# Mutating a minibinder against a DUF2513 protein

The starting design was a 68-residue helical minibinder set against a DUF2513 domain-containing protein from Bacteroidota. All structures and binding outcomes here were computed, not measured.

Target sequence: MEDLEKKWEELILRLETVFEDELTLKSILFLIGVQELGQGIRDFDKEEKTYLLHIATCKLLIPFGYYKFKSVDEDGWPHFEEVKKLERLGAKSQKNLMKRAILRYFE

Starting binder: SMEELIEEFKKMSKDQLKAYTVFQLVGLRPTTSEDIKKELTEIIYEVLYNFLGKSEETIKRVFDIWLN

A model of the two together, with the target as the first chain:
């Protein structure tokens, strides 16, 4: 727990050397989603931004057993299958899991 | 080529350039070959300096924090 928060703050400091704005969990998930989509640089509408957060969440949690990759659709968007239910965890445990998953991603 | 990358950078928003920079910095591993490391360092410097407007001092700090 103490190591988790220390490592998280260290990651935030590294990312902030490049980004000007204060980083949130949501903004980091968006960053990961854009990377994982792999369509290059473009504008995303509101629905697309929401799906990018979903892509990031699914991809981050594959190593933890919550999702598996399913397919890529004809527009290039990846789809995932839920293996294990996140809602069985309390809100704090879900947030800590996401922090651990993000830290693993940036290792 | 650097010329091709510069044309792509011109099409990118500042947020996209920041994301690109972060993922290139992640790719700089101690085990990365010196040729690849030099090439990535030049690309990252180009983005930070010419597209994101960072000072030389700021760029040095970015590399120090991410690589050390």
């Amino acid at each position: 727990m103490e190591d988790l928060e220390k490592k998280w703050e260290e990651l935030i400091l590294r990312l902030e050397t490049v980004f000007e704005d204060e980083l949130t969990l949501k903004s980091i998930l968006f960053l990961i989603g854009v990377q994982e989509l792999g369509q290059g640089i473009r504008d995303f509408d509101k629905e697309e931004k929401t799906y990018l957060l979903h892509i990031a969440t699914c991809k981050l949690l594959i190593p933890f057993g919550y999702y598996k990759f399913k397919s890529v659709d004809e527009d290039g968007w990846p789809h995932f299958e839920e293996v294990k239910k996140l809602e069985r965890l309390g809100a704090k445990s879900q947030k800590n899991l996401m922090k651990r998953a993000i830290l693993r991603y940036f290792e | 080529s650097m010329e091709e990358l510069i044309e792509e950078f011109k099409k990118m928003s500042k947020d996209q350039l920041k994301a690109y920079t972060v993922f290139q910095l992640v790719g700089l591993r101690p085990t990365t070959s010196e040729d690849i490391k030099k090439e990535l360092t030049e690309i990252i410097y180009e983005v930070l300096y010419n597209f994101l407007g960072k000072s030389e001092e700021t760029i040095k700090r970015v590399f120090d924090i991410w690589l050390n």

Binder helix 2 lay across a largely hydrophobic surface that included target L15, V18, F19, L31 and F106, while helix 4 sat beside target R14 and T17. Each step mutated the reference, meaning the best design so far, initially this one.

## Step 1: W66R

Binder W66, in helix 4, packed against target R14 and L15 and hydrogen-bonded to T17 and the R14 backbone. Arginine was predicted to be highly detrimental. No reliable pose emerged, but losing the indole ring probably removed important packing.

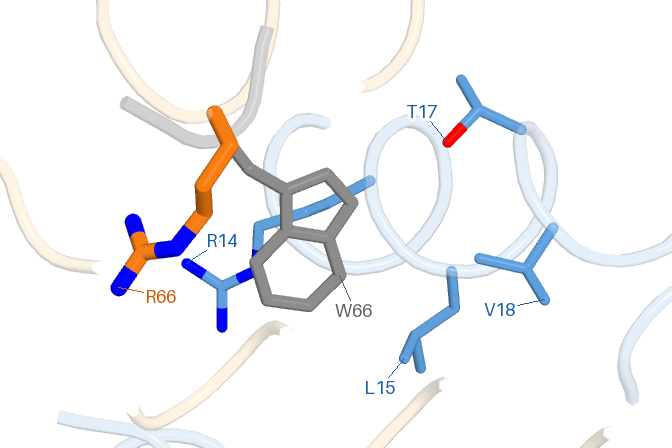
W66R near target R14, L15 and T17, with the old side chain gray, the new one orange and target residues blue. Dashes in these pictures mark polar contacts in a single prediction; a bond that most other predictions lack is treated as absent in the text.

## Step 2: Q16F

In helix 2, binder Q16 rested on target loop residue I41. The phenylalanine variant was expected to lose affinity. Its placement was uncertain, leaving the cause unclear.

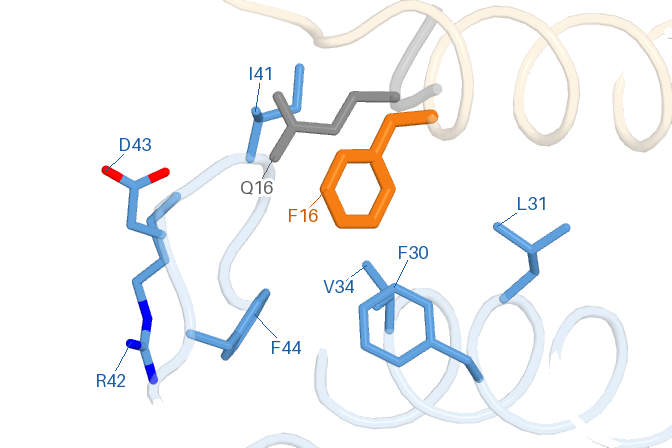
Q16F near target I41, R42 and F44.

## Step 3: F23M

Binder F23, in helix 2, nestled among target L31, Q35, Y105 and F106. The computed effect of methionine was unfavorable. The complex could not be modelled reliably, though a flexible chain might fill this site less well than an aromatic ring.

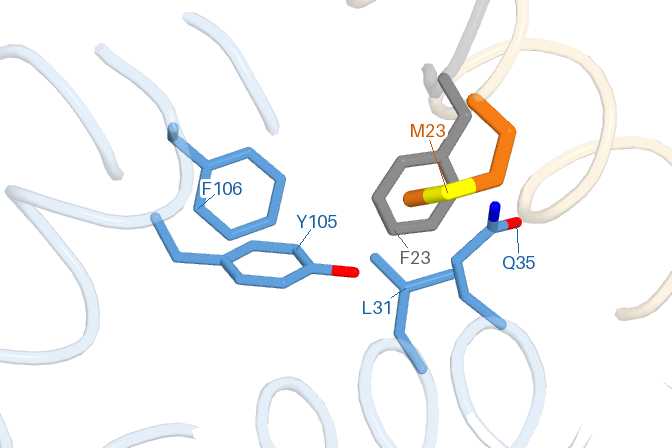
F23M among target L31, Q35, Y105 and F106.

## Step 4: A19W

Binder A19, in helix 2, only grazed target F19 and L31. With tryptophan, the design was predicted to bind about as well as the reference. The ring packed against both residues, but binder F23 lost its L31 contact, perhaps cancelling any gain.

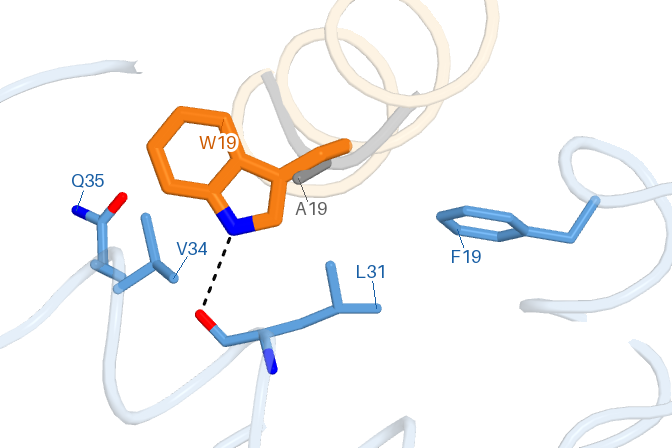
A19W beside target F19 and L31.

## Step 5: K54R

From a binder loop, K54 made slight contact with target V18 and E20. Modelled binding improved with arginine, and this variant became the reference. R54 hydrogen-bonded to the V18 backbone and lay against E20, forming a salt bridge. Its broad guanidinium group probably linked partners that lysine could not. Binder K18 also gained a hydrogen bond to the target F19 backbone and a salt bridge with D21.

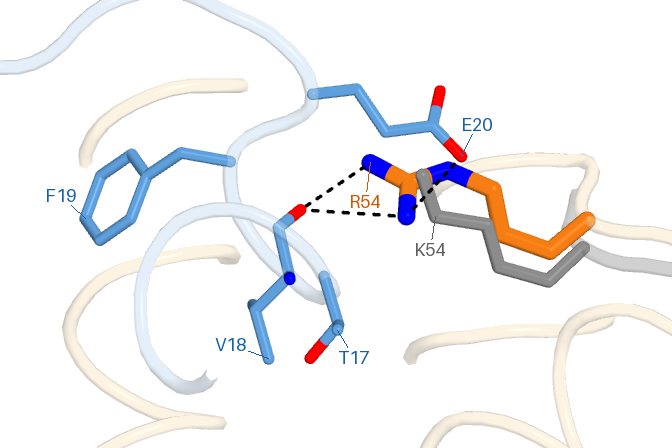
K54R beside target V18 and E20.

## Step 6: F23W

Binder F23, whose ring met target L31, Q35, Y105 and F106, became tryptophan. The prediction was beneficial, and the mutation joined K54R in the reference. W23 kept those partners and added target I32, suggesting that the larger aromatic surface filled the site more completely.

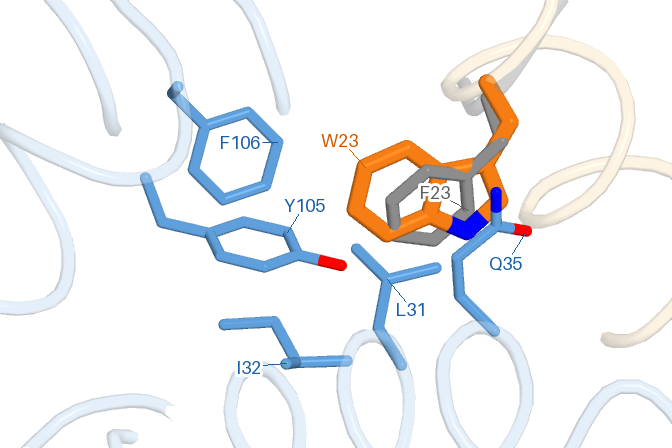
F23W among target L31, I32, Q35, Y105 and F106.

## Step 7: V22R

Binder V22, in helix 2, sat against target L15, V18 and F19. The arginine variant was expected to lose much of its affinity. It gave no dependable pose, plausibly because this hydrophobic patch could not accommodate a long, charged chain.

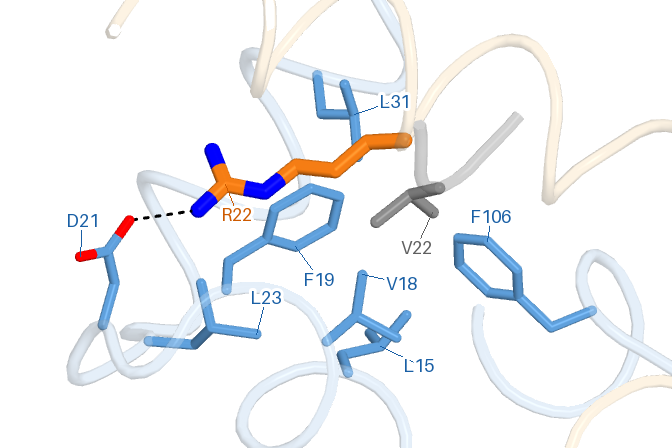
V22R near target L15, V18 and F19.

## Step 8: P30R

Binder P30, in helix 2, had no lasting contact with the target. The computed effect of arginine was strongly favorable, and it was carried forward. R30 hydrogen-bonded to the backbones of target Y105 and E107 and packed against E107. Gripping the target's C-terminal end probably helped, and removing proline may have steadied the helix.

Elsewhere, binder I65 reached target L13, and binder R29 settled against target R14. Binder Q16 lost a hydrogen bond to the target R42 backbone, and binder K18 its salt bridge with target D21.

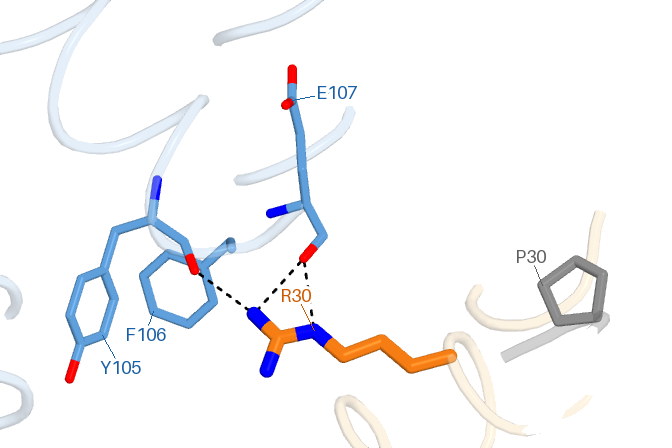
P30R near target Y105, F106 and E107, with the old binder overlaid on the new pose.

## Step 9: Q16E

Binder Q16 now both touched target I41 and hydrogen-bonded to its backbone. The glutamate variant was predicted to bind about equally well and was not kept. It retained the packing without the hydrogen bond, so that bond may have contributed little.

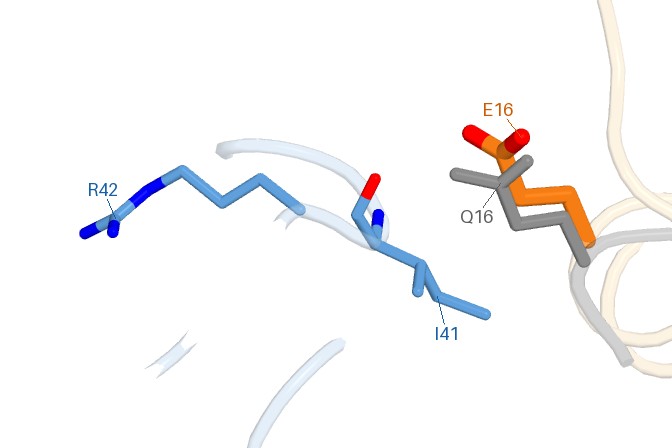
Q16E beside target I41 and R42.

## Step 10: W66Q

Binder W66 now covered target R14, L15 and V18 while keeping its hydrogen bonds. Modelled binding deteriorated sharply with glutamine. Q66 still touched R14 and bonded to its backbone, but lost the other contacts, and binder I65 left target T17. The backbone bond apparently could not substitute for the whole indole.

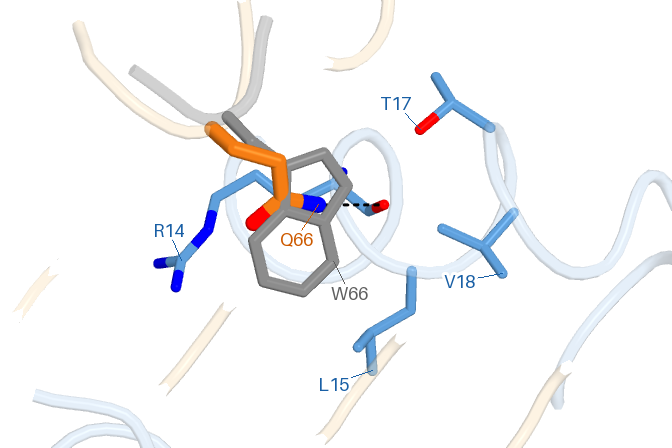
W66Q near target R14, L15, T17 and V18.

## Step 11: A19L

Binder A19 lay at the fringe of target F19, L31 and I41. Leucine was predicted to be severely detrimental. It reached L31, but binder W23 lost target L31 and I32, and binder V26 lost target F106. The branched chain seemed to disrupt more valuable packing nearby. Size alone was an unlikely cause, since tryptophan had been tolerated, albeit in an earlier reference.

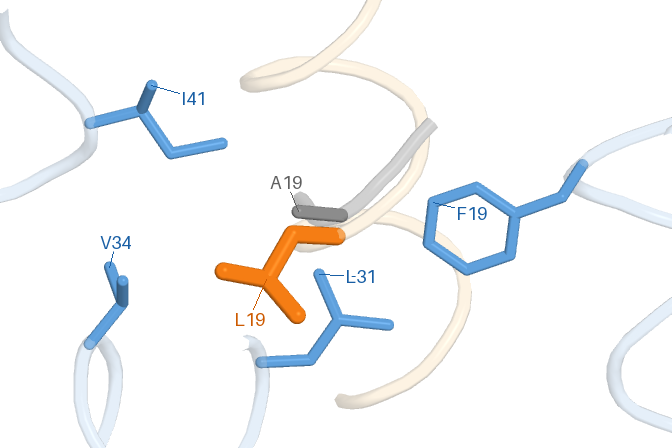
A19L near target F19, L31 and I41.

## Step 12: V62S

In helix 4, binder V62 leaned on target T17. The serine variant was expected to roughly keep the reference's affinity. S62 only brushed T17, binder W66 lost target V18, and binder K18 lost its bond to the target F19 backbone. These contacts appeared dispensable, though valine stayed.

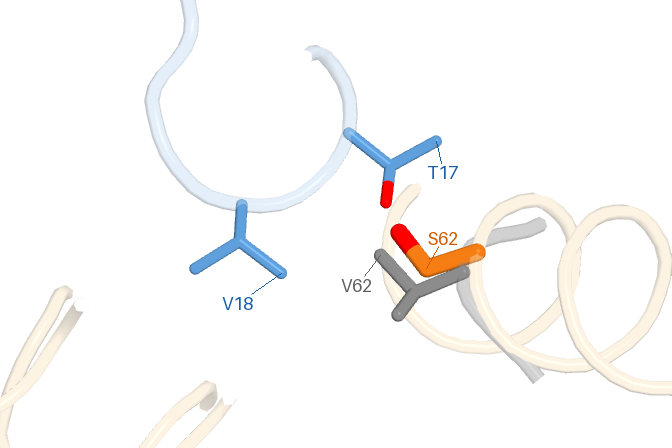
V62S beside target T17 and V18.

## Step 13: R29L

Binder R29, in helix 2, lay against target R14 despite their shared positive charge. The computed effect of leucine was strongly unfavorable. L29 scarcely reached R14, while binder R30 lost packing with target E107, binder R54 a bond to the target T17 backbone, and binder W66 contact with target V18. Arginine's length may have supported the wider interface enough to outweigh repulsion.

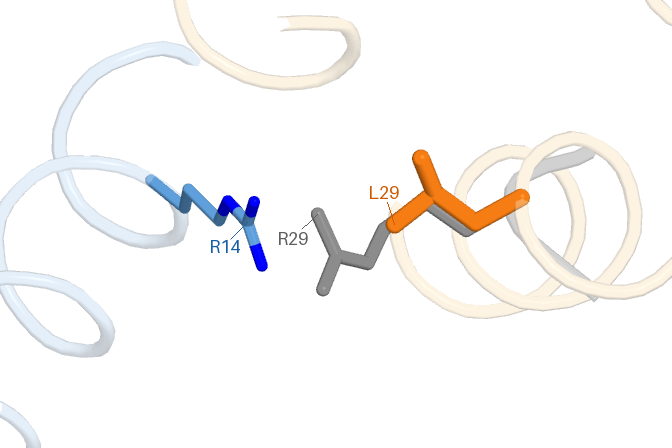
R29L beside target R14.

## Step 14: W66D

Binder W66, in contact with target R14, L15, T17 and V18, became aspartate. This variant was predicted to bind far worse. D66 made only a glancing contact with R14, suggesting that an opposite charge on so short a chain could not repay the lost packing and hydrogen bonds.

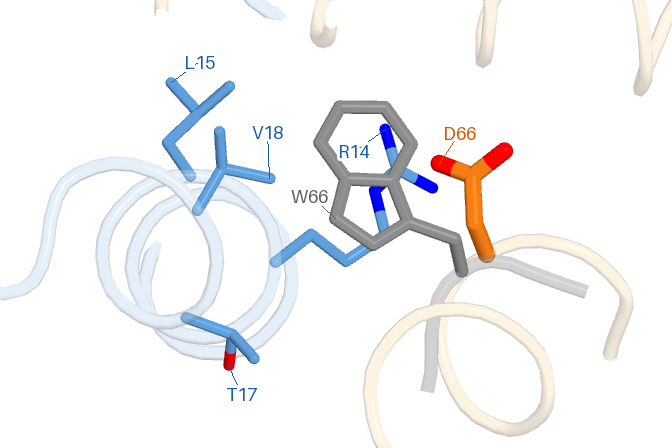
W66D near target R14, L15, T17 and V18.

## Step 15: A19M

Methionine replaced binder A19, which skimmed target F19, L31 and I41. Modelled binding held about steady, so alanine remained. M19 packed against target F19, F30 and L31. Its flexibility may have spared its neighbors, but the contacts did not explain the lack of gain.

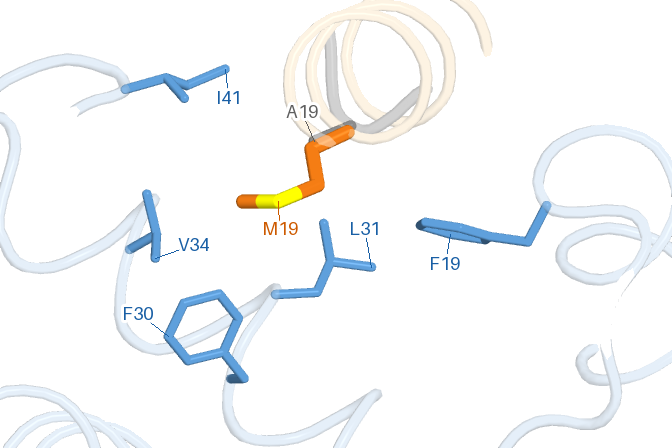
A19M near target F19, F30 and L31.

## Step 16: I65L

Binder I65, in helix 4, touched target L13, R14 and T17. Leucine was predicted to be essentially inconsequential and was not adopted. It kept only L13, and binder R29 stopped packing against target R14. That packing alone therefore seemed unlikely to explain R29's importance.

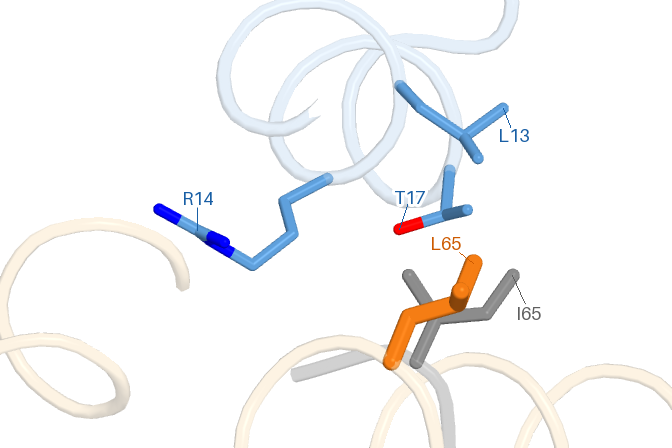
I65L beside target L13, R14 and T17.

## Step 17: E57K

Binder E57, in helix 4, made no persistent target contact. The lysine variant was expected to keep about the same affinity, leaving the reference unchanged. K57 also stayed clear of the target, which probably made the charge reversal immaterial.

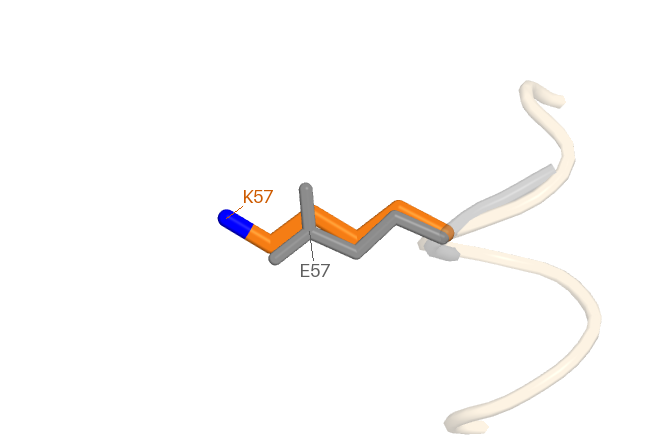
E57K, with no target residue close enough to be drawn.

## What this target wants from a binder

The best design was K54R/F23W/P30R, predicted to bind far better than the start.

Final binder: SMEELIEEFKKMSKDQLKAYTVWQLVGLRRTTSEDIKKELTEIIYEVLYNFLGRSEETIKRVFDIWLN

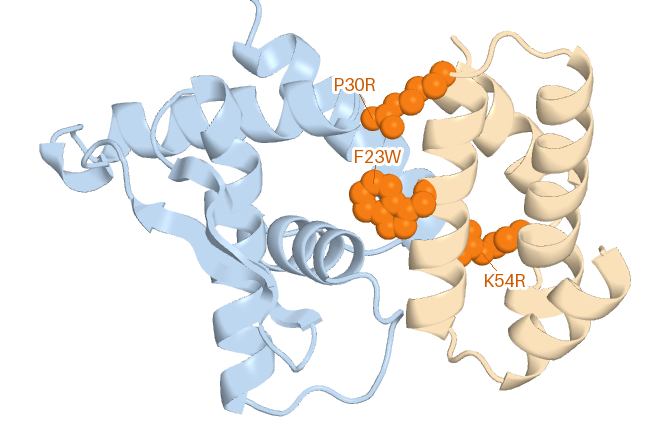
The final complex, with the target pale blue, the binder pale orange and the mutated side chains as orange spheres.

The predictions favored a hydrophobic center: tryptophan at binder position 23 against target L31, I32, Y105 and F106, tryptophan at 66 along the target helix bearing R14, and valine at 22 against target L15, V18 and F19. Around it they favored binder arginines, at 30 for the target's C-terminal backbone, at 54 for target E20 and nearby backbone, and at 29 despite the neighboring positive charge.

They disfavored charged or smaller polar replacements at binder position 66, arginine at 22, methionine at 23, phenylalanine at 16, and leucine at 19 or 29. Alanine sufficed at 19, where added contacts brought no predicted gain, and positions 57, 62 and 65 each tolerated the one substitution tried.